The target is bacterial glyceraldehyde-3-phosphate dehydrogenase, possibly just one domain of it.

Target sequence: MTIKVGINGFGRIGRIVFRAAQKRSDIEIVAINDLLDAEYMAYMLKYDSTHGRFDGTVEVKDGHLIVNGKKIRVTAERDPANLKWDEVGVDVVAEATGIFLTDETARKHITAGAKKVVLTGPSKDNTPNVC

Starting minibinder: SRAALEALYERRPAEYERPADIVYGFVGEFNAYLRAAHAELRRLRRAGRYREFRRLRREVRQAKAAYRVEHARLMVPLRAAEDRMLDPLFKLIQ

Predicted starting complex, target first:
């Protein structure tokens, strides 16, 4: 069984999480949210001057990312409550923006349909890294 | 040249306690060097200054070789920091 993961934030951390997830068979990235569009996301994933080129195919089609032939939903929502994670069957959200590190903001992902939220950095209000 | 790369290394922030800032800064500074060098190569070729063009091309090739070595060295602590973050993260996802 694979765990369906949504990534909120596609900066350094989000891309590192994404690349590491591609090396696993128990995790599938099904959605990414960042304020940048899919074309820029694909470029940043494909061409990483620090970590090297992405070992795989990256395409953009109809506003979605296609990575190694698998379709990934892309959104650009500022408010996590609008992300509709349940629409794509996300089980766990990896919160990778460094901004939404409080219980309140993490719970917005639950309101949006995620079953669990994992924070990638220290909580700003003593919220545990898992909600 | 090597001297330019050594000056770049000497200017790395002394407060680097975060491997990411060092590596990303190093990559960014080298990319800026390459942009300037490639622009100069184009200008020298267009002007017919082939001796200067070949000299600079050799210097860029040497700089790239030195860059690859230092980049690999700086990536070691960055990879370790990433692993320290990723291992618990994926455990929590499970």
């Amino acid at each position: 069984m694979t765990i369906k993961v949504g990534i909120n934030g596609f900066g350094r951390i989000g891309r590192i999480v994404f690349r590491a997830a591609q090396k696993r068979s128990d995790i599938e990235i099904v959605a990414i949210n960042d304020l940048l569009d899919a074309e820029y996301m694909a470029y940043m994933l494909k061409y990483d001057s620090t970590h090297g080129r992405f070992d795989g195919t990256v395409e953009v089609k109809d506003g979605h990312l296609i990575v190694n032939g698998k379709k990934i939903r892309v959104t650009a929502e500022r408010d996590p409550a609008n992300l509709k994670w349940d629409e794509v069957g996300v089980d766990v959200v990896a919160e990778a923006t460094g901004i939404f590190l409080t219980d309140e903001t993490a719970r917005k992902h639950i309101t949006a349909g995620a079953k669990k939220v994992v924070l990638t950095g220290p909580s700003k209000d003593n919220t545990p890294n898992v909600c | 040249s090597r001297a330019a790369l050594e000056a770049l290394y000497e200017r790395r922030p002394a407060e680097y306690e975060r491997p990411a800032d060092i590596v990303y800064g190093f990559v960014g500074e080298f990319n800026a060097y390459l942009r300037a060098a490639h622009a100069e190569l184009r200008r020298l070729r267009r002007a017919g200054r082939y001796r200067e063009f070949r000299r600079l091309r050799r210097e860029v090739r040497q700089a790239k070789a030195a860059y690859r070595v230092e980049h690999a060295r700086l990536m070691v602590p960055l990879r370790a920091a990433e692993d320290r973050m990723l291992d618990p993260l994926f455990k929590l996802i499970q």

All structures and binding effects here are inferred by computation rather than observed in an experiment.

In round 1, adding Tyr24 to Asn and Leu89 to Val to the binder should weaken binding relative to the baseline, the best design so far. Tyr24, on the binder's first helix, rests against target Arg12 and Thr50, while Leu89, on its second, meets target Val17, Val118 and Thr120. Both replacements are smaller and may cover less surface, but the variant cannot be placed reliably. The starting design stays.

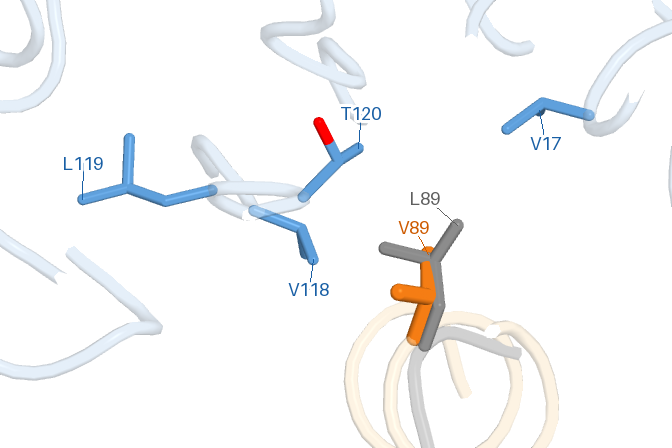
Binder Leu89 to Val, with the old side chain in gray, the new one in orange, and target Val17, Val118, Leu119 and Thr120 in blue. In every panel, a dashed line is a polar contact in that particular model; a bond that most other predictions lack is treated as absent in the text.

If His71 to Leu and Arg79 to Leu are made on the second helix, binding is likely to be far poorer. His71 hydrogen-bonds to the backbone of target Thr50, and Arg79 grazes target His51. A leucine side chain cannot make that bond, which may help explain why no convincing binding arrangement emerges.

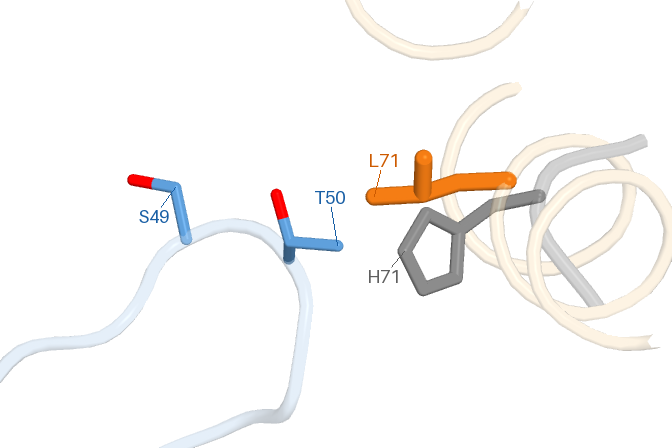
His71 to Leu near target Ser49 and Thr50, with the variant overlaid on the earlier pose.

Round 3 tries Ala36 to Gly on the first helix and is predicted to roughly match the baseline. Neither residue has a consistent partner on the target, although the binder shifts position. The mutation is not kept.

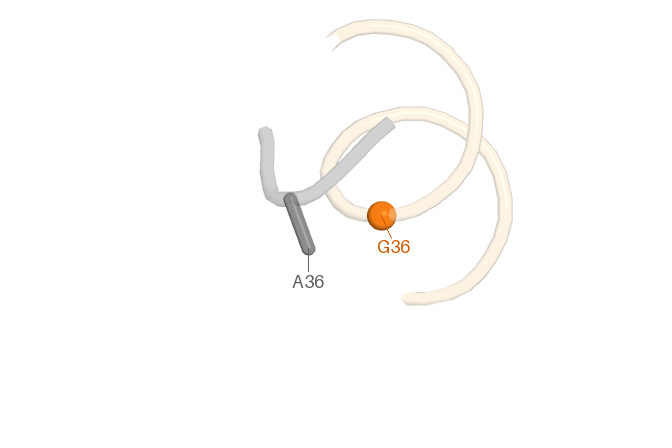
Ala36 to Gly, with no target residue near enough to draw.

The Leu89 to Ala variant is expected to bind far less tightly than the baseline. It has no dependable placement, and this time one mutation is responsible. Alanine's methyl group is probably too short to fill the space leucine occupies among target Val17, Val118 and Thr120.

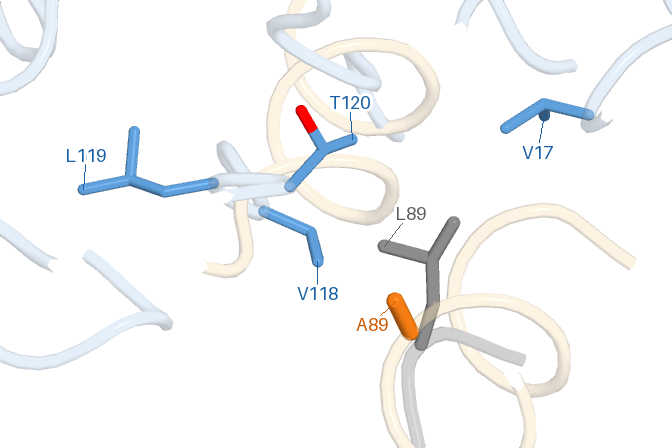
Leu89 to Ala overlaid on the earlier pose, beside target Val17, Val118, Leu119 and Thr120.

Adding Leu86 to Lys to the second helix should make binding much weaker. Leucine sits against a hydrophobic stretch of target helix formed by Ile16, Val17 and Ala20. The lysine's contacts are uncertain, but burying a charge there without a partner would plausibly be costly.

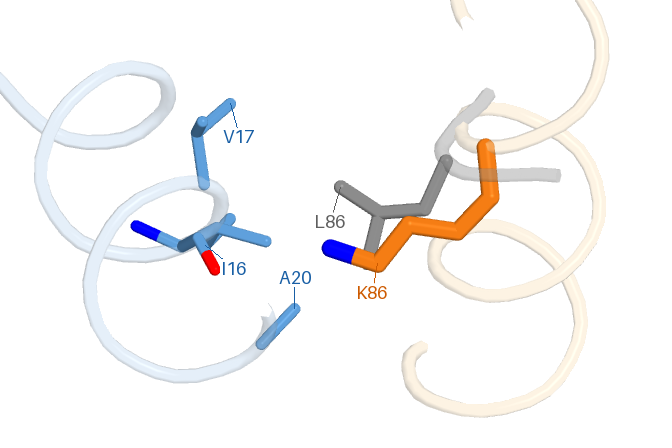
Leu86 to Lys overlaid on the earlier pose, beside target Ile16, Val17 and Ala20.

With Leu89 to His and Phe90 to Trp in round 6, binding is likely to be far poorer. In the baseline, Phe90 nestles among target Ala20, Ala21, Arg24 and Ile27, next to Leu89's largely hydrophobic patch. The variant finds no clear fit. Histidine's polarity, tryptophan's bulk or both could be responsible.

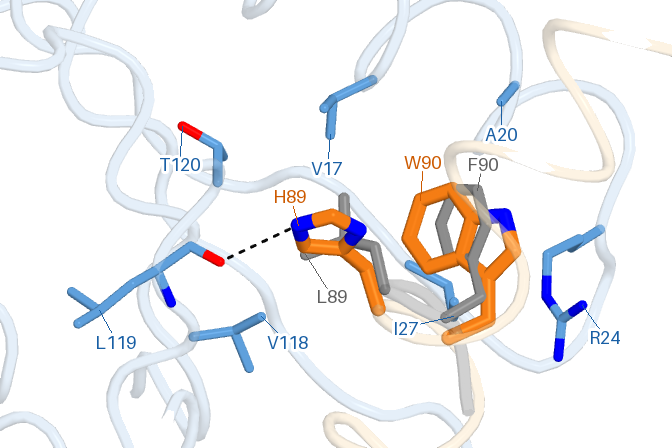
Leu89 to His and Phe90 to Trp, with target residues including Val17, Ala20, Arg24, Ile27 and Val118.

Asn31 to Gln, on the first helix, comes out about level with the baseline in the predictions. Either amide only brushes target Ser49, so the extra length seems to add little. Asn31 stays.

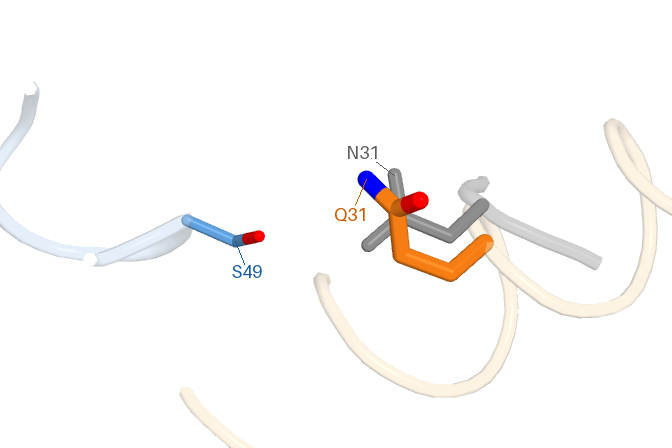
Asn31 to Gln beside target Ser49.

The binder's Ala20 to Leu variant is predicted to bind much less tightly. This first-helix alanine lies just within reach of target Arg12, and the variant cannot be positioned with confidence. Crowding is possible, but so faint a contact does not explain so large a loss.

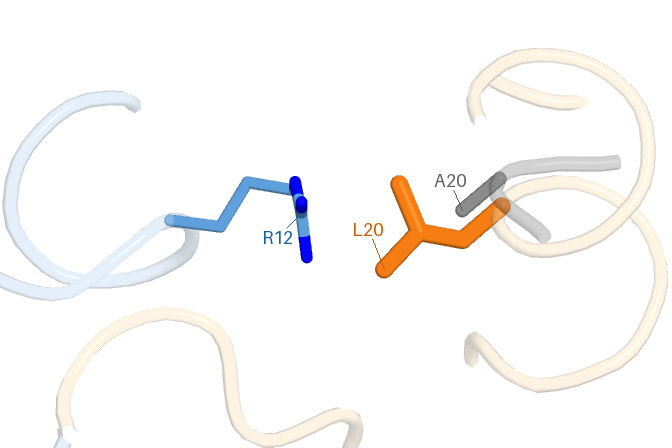
Binder Ala20 to Leu beside target Arg12.

Introducing Tyr24 to Asp and Gln94 to Met in round 9 should weaken binding. Asp24 replaces the ring's packing with a salt bridge to target Arg12 and a hydrogen bond to Thr50. At the binder's tail, Met94 gives up a hydrogen bond to target Asp26 and instead lies against Ile3, Asp26 and Ile27. The new contacts look reasonable, yet together they apparently fail to repay what is lost.

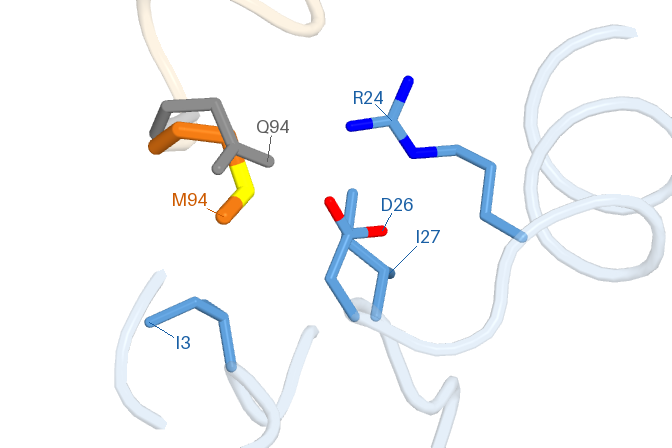
Gln94 to Met among target Ile3, Arg24, Asp26 and Ile27.

If Val23 to Thr and Ala32 to Arg are made on the first helix, binding is likely to be better. Residue 23 skims target Thr50 before and after, and residue 32 has no lasting contact in either form. The binder shifts, but these contacts do not explain the gain. Both mutations enter the baseline.

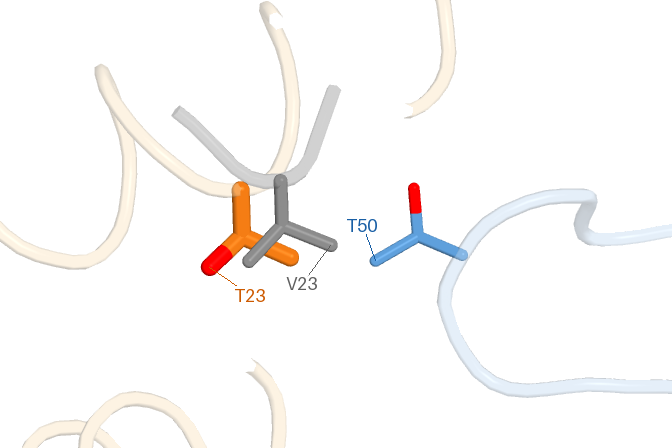
Val23 to Thr beside target Thr50.

Round 11 pairs Glu82 to Gly with Leu89 to Gly and is predicted to fall far short of the new baseline. Glu82 leans on target Ile16 and His51 and hydrogen-bonds to the latter. Glycine removes that side chain along with Leu89's hydrophobic surface, and may also loosen the second helix. No trustworthy arrangement remains.

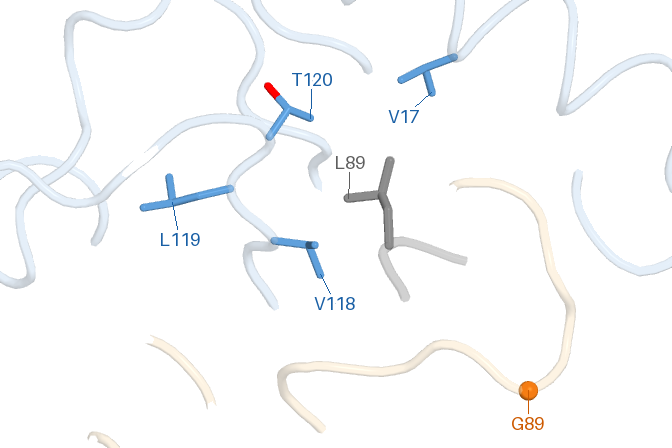
Leu89 to Gly overlaid on the earlier pose, beside target Val17, Val118, Leu119 and Thr120.

The variant carrying Tyr24 to Arg and Met75 to Trp is expected to bind far less tightly. Both original residues cover target Thr50, with Tyr24 also meeting target Arg12 and Met75 reaching His51. The new contacts are unresolved, but arginine could repel Arg12, and tryptophan could crowd the target loop.

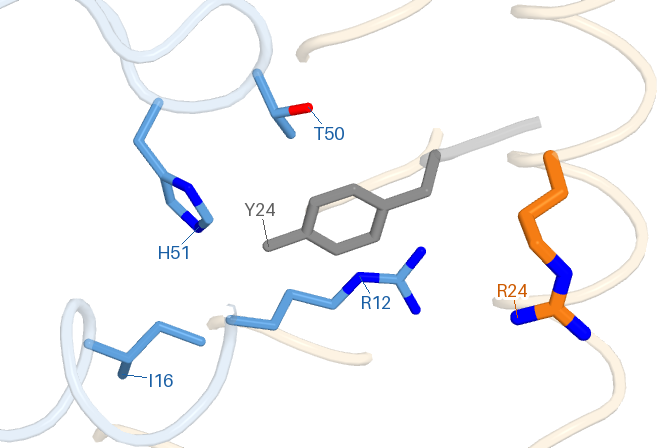
Tyr24 to Arg overlaid on the earlier pose, near target Arg12, Ile16, Thr50 and His51.

Adding Asn31 to Gln to the updated baseline should make little difference. The binder moves, but glutamine, like asparagine, makes only glancing contact with target Ser49. The baseline is unchanged.

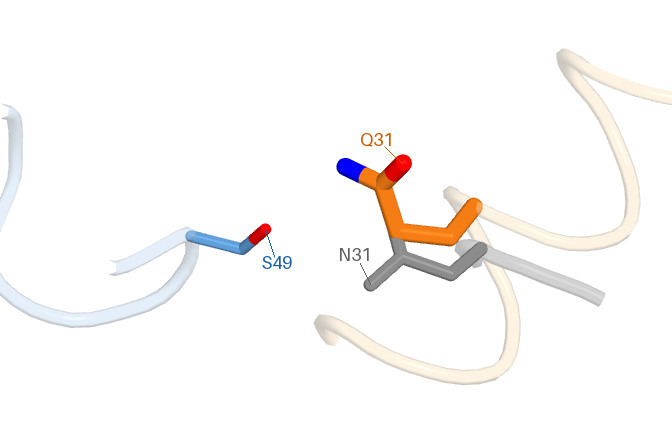
Asn31 to Gln next to target Ser49.

With Ser1 to Asn at the binder's tip, binding is likely to be comparable. Neither residue steadily engages the target. A salt bridge appears elsewhere, between binder Asp21 and target Arg12, but the mutation is not carried forward.

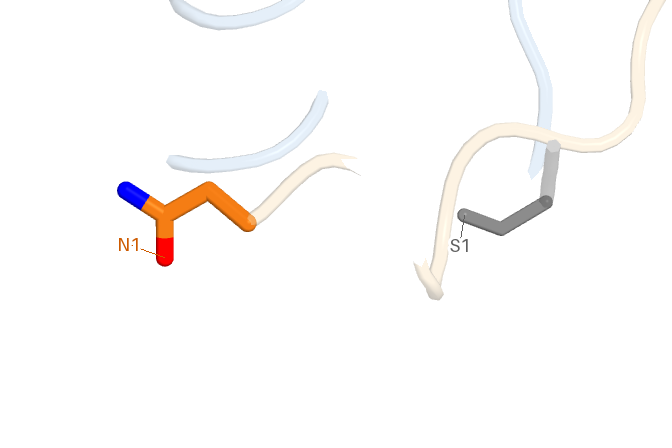
Ser1 to Asn, with the old binder overlaid on the new pose and no target residue close enough to show.

Round 15 makes Pro13 to His on the first helix and is predicted to outperform the baseline by a wide margin. Proline has no regular target contact, whereas histidine lightly touches target Ile13, Thr120 and Pro122. The binder also resettles: its Arg2 reaches target Val130, and its Tyr9 lies against target Thr120 and hydrogen-bonds to that residue's backbone. In exchange, Leu89 leaves target Val17 and Val118, and Ile93 leaves target Ile27.

Proline lacks the backbone hydrogen that helices use for bonding, so replacing it may let the start of this helix lie along the target. His13 joins the baseline.

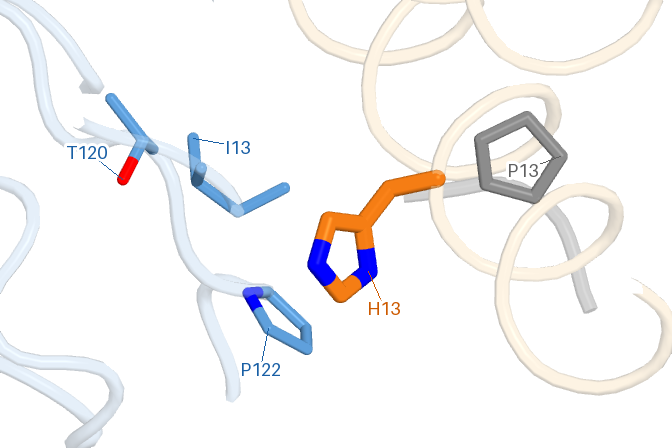
Binder Pro13 to His near target Ile13, Thr120 and Pro122.

The Tyr16 to Trp variant is modelled as binding about as tightly as this baseline. Both rings reach from the first helix to target Ile13 and Ile16, and tryptophan adds target Arg12. Elsewhere, binder Arg2 trades target Val130 for a hydrogen bond to the Val117 backbone, and Asn31 bonds to target Ser49. Either aromatic seems adequate, and tyrosine stays.

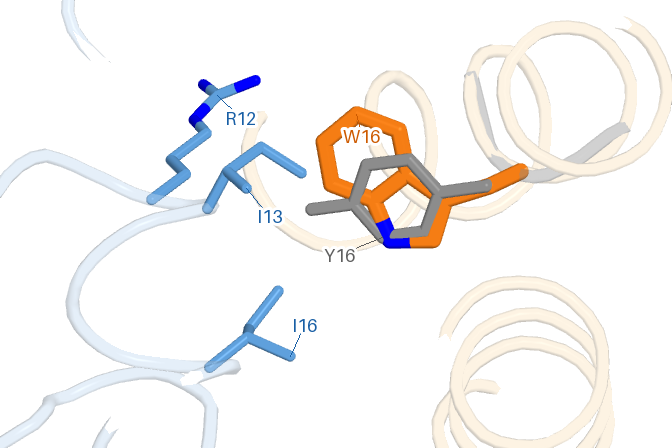
Binder Tyr16 to Trp beside target Arg12, Ile13 and Ile16.

Making Met75 to Ala on the second helix should leave binding about the same. Methionine covers target Thr50 and His51, while alanine scarcely reaches Thr50. Binder Arg2 and His13 gain hydrogen bonds to the target backbone at Val117 and Pro122, and Asp21 switches its salt bridge from target Arg12 to Lys124. Meanwhile, Arg2 loses target Val130 and Tyr16 loses target Ile16. These changes may cancel out, and Met75 is retained.

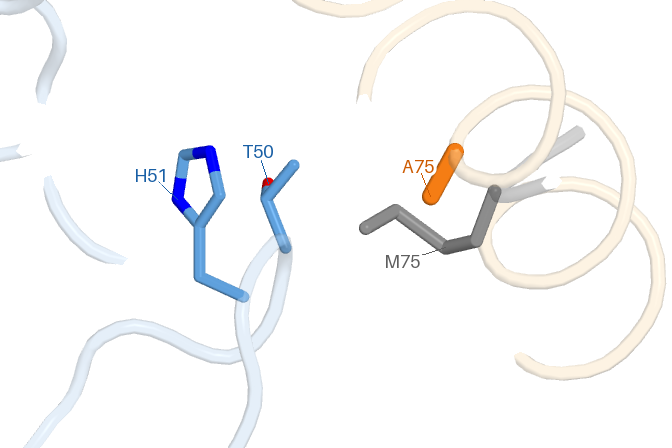
Met75 to Ala beside target Thr50 and His51.

If Thr23 to His and Tyr24 to Asp are made together, binding is likely to be much poorer. His23 presses more fully on target Thr50, and Asp24 swaps aromatic packing for a salt bridge to target Arg12 and hydrogen bonds to Ser49 and Thr50. The binder shifts, bringing its own Arg12 to target Ile13 and the Ala96 backbone, and its Glu15 to target Pro122. However, Arg2 and Tyr9 lose their hold on target Val130 and Thr120. Those losses, with that of the Tyr24 ring, may outweigh the gains.

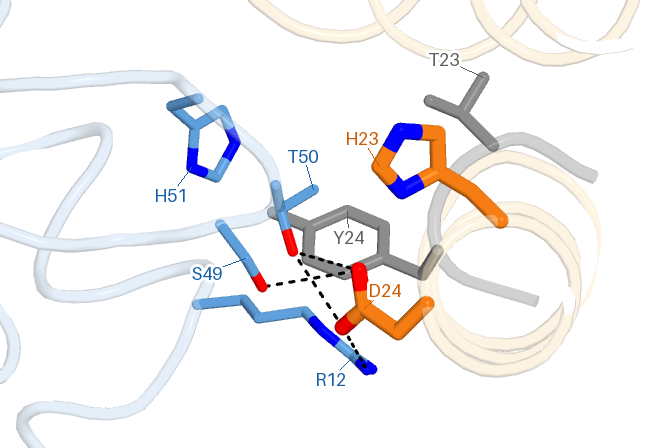
Thr23 to His and Tyr24 to Asp near target Arg12, Ser49, Thr50 and His51.

Round 19 combines Asn31 to Gln with Pro88 to Val and is predicted to beat the baseline. Residue 31 still only grazes target Ser49, residue 88 has no stable partner either way, and Tyr16 loses target Ile16, so the contacts do not account for the gain. Removing proline may steady the second helix. That would fit the neutral results for Gln31 on earlier baselines, but Val88 is never tested alone. Both mutations are kept.

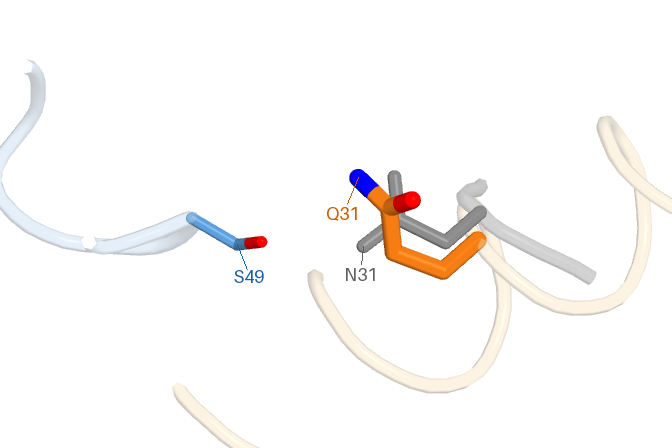
Asn31 to Gln alongside target Ser49.

The best design overall carries Pro13 to His, Val23 to Thr, Asn31 to Gln, Ala32 to Arg and Pro88 to Val. It is predicted to bind far better than the starting design, with a confidently modelled interface.

Final sequence: SRAALEALYERRHAEYERPADITYGFVGEFQRYLRAAHAELRRLRRAGRYREFRRLRREVRQAKAAYRVEHARLMVPLRAAEDRMLDVLFKLIQ

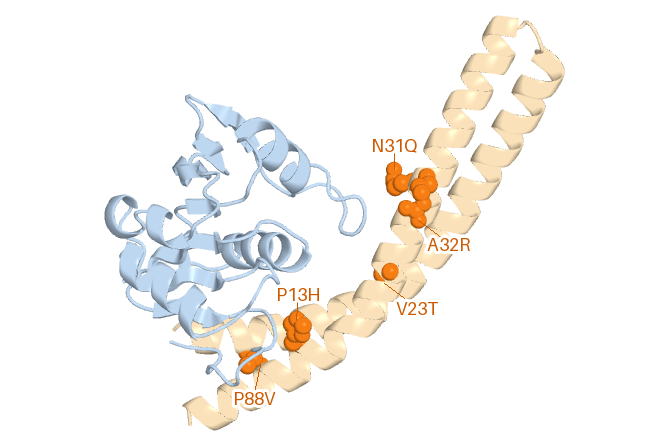
The whole final complex, with the target in pale blue, the binder in pale orange and the mutated side chains as orange spheres.

Against this target, the predictions favor a hydrophobic face on the binder's second helix. Met85, Leu86 and Phe90 cover the target helix from Ile13 to Ala21, Leu89 meets target Thr120, and Leu92 and Ile93 lie against the target strand at Val118. Polar side chains flank this face, with His71, Glu82 and Gln94 hydrogen-bonding to the target's Thr50 backbone, His51 and Asp26, respectively.

On the first helix, they favor histidine over proline at position 13, with Tyr9 and His13 lining the target loop from Thr120 to Pro122. Position 16 accepts tyrosine or tryptophan. Tyr24 looks worth keeping against target Arg12 and Thr50, although it is only ever replaced alongside another mutation.

The clearest things to avoid are lysine at binder position 86, alanine at 89 and leucine at 20, each predicted to be very costly on its own in the starting design. Extra salt bridges and hydrogen bonds do not reliably improve predicted binding, while every gain involves positions with little or no initial contact, which suggests that how the helices sit matters alongside what each side chain touches.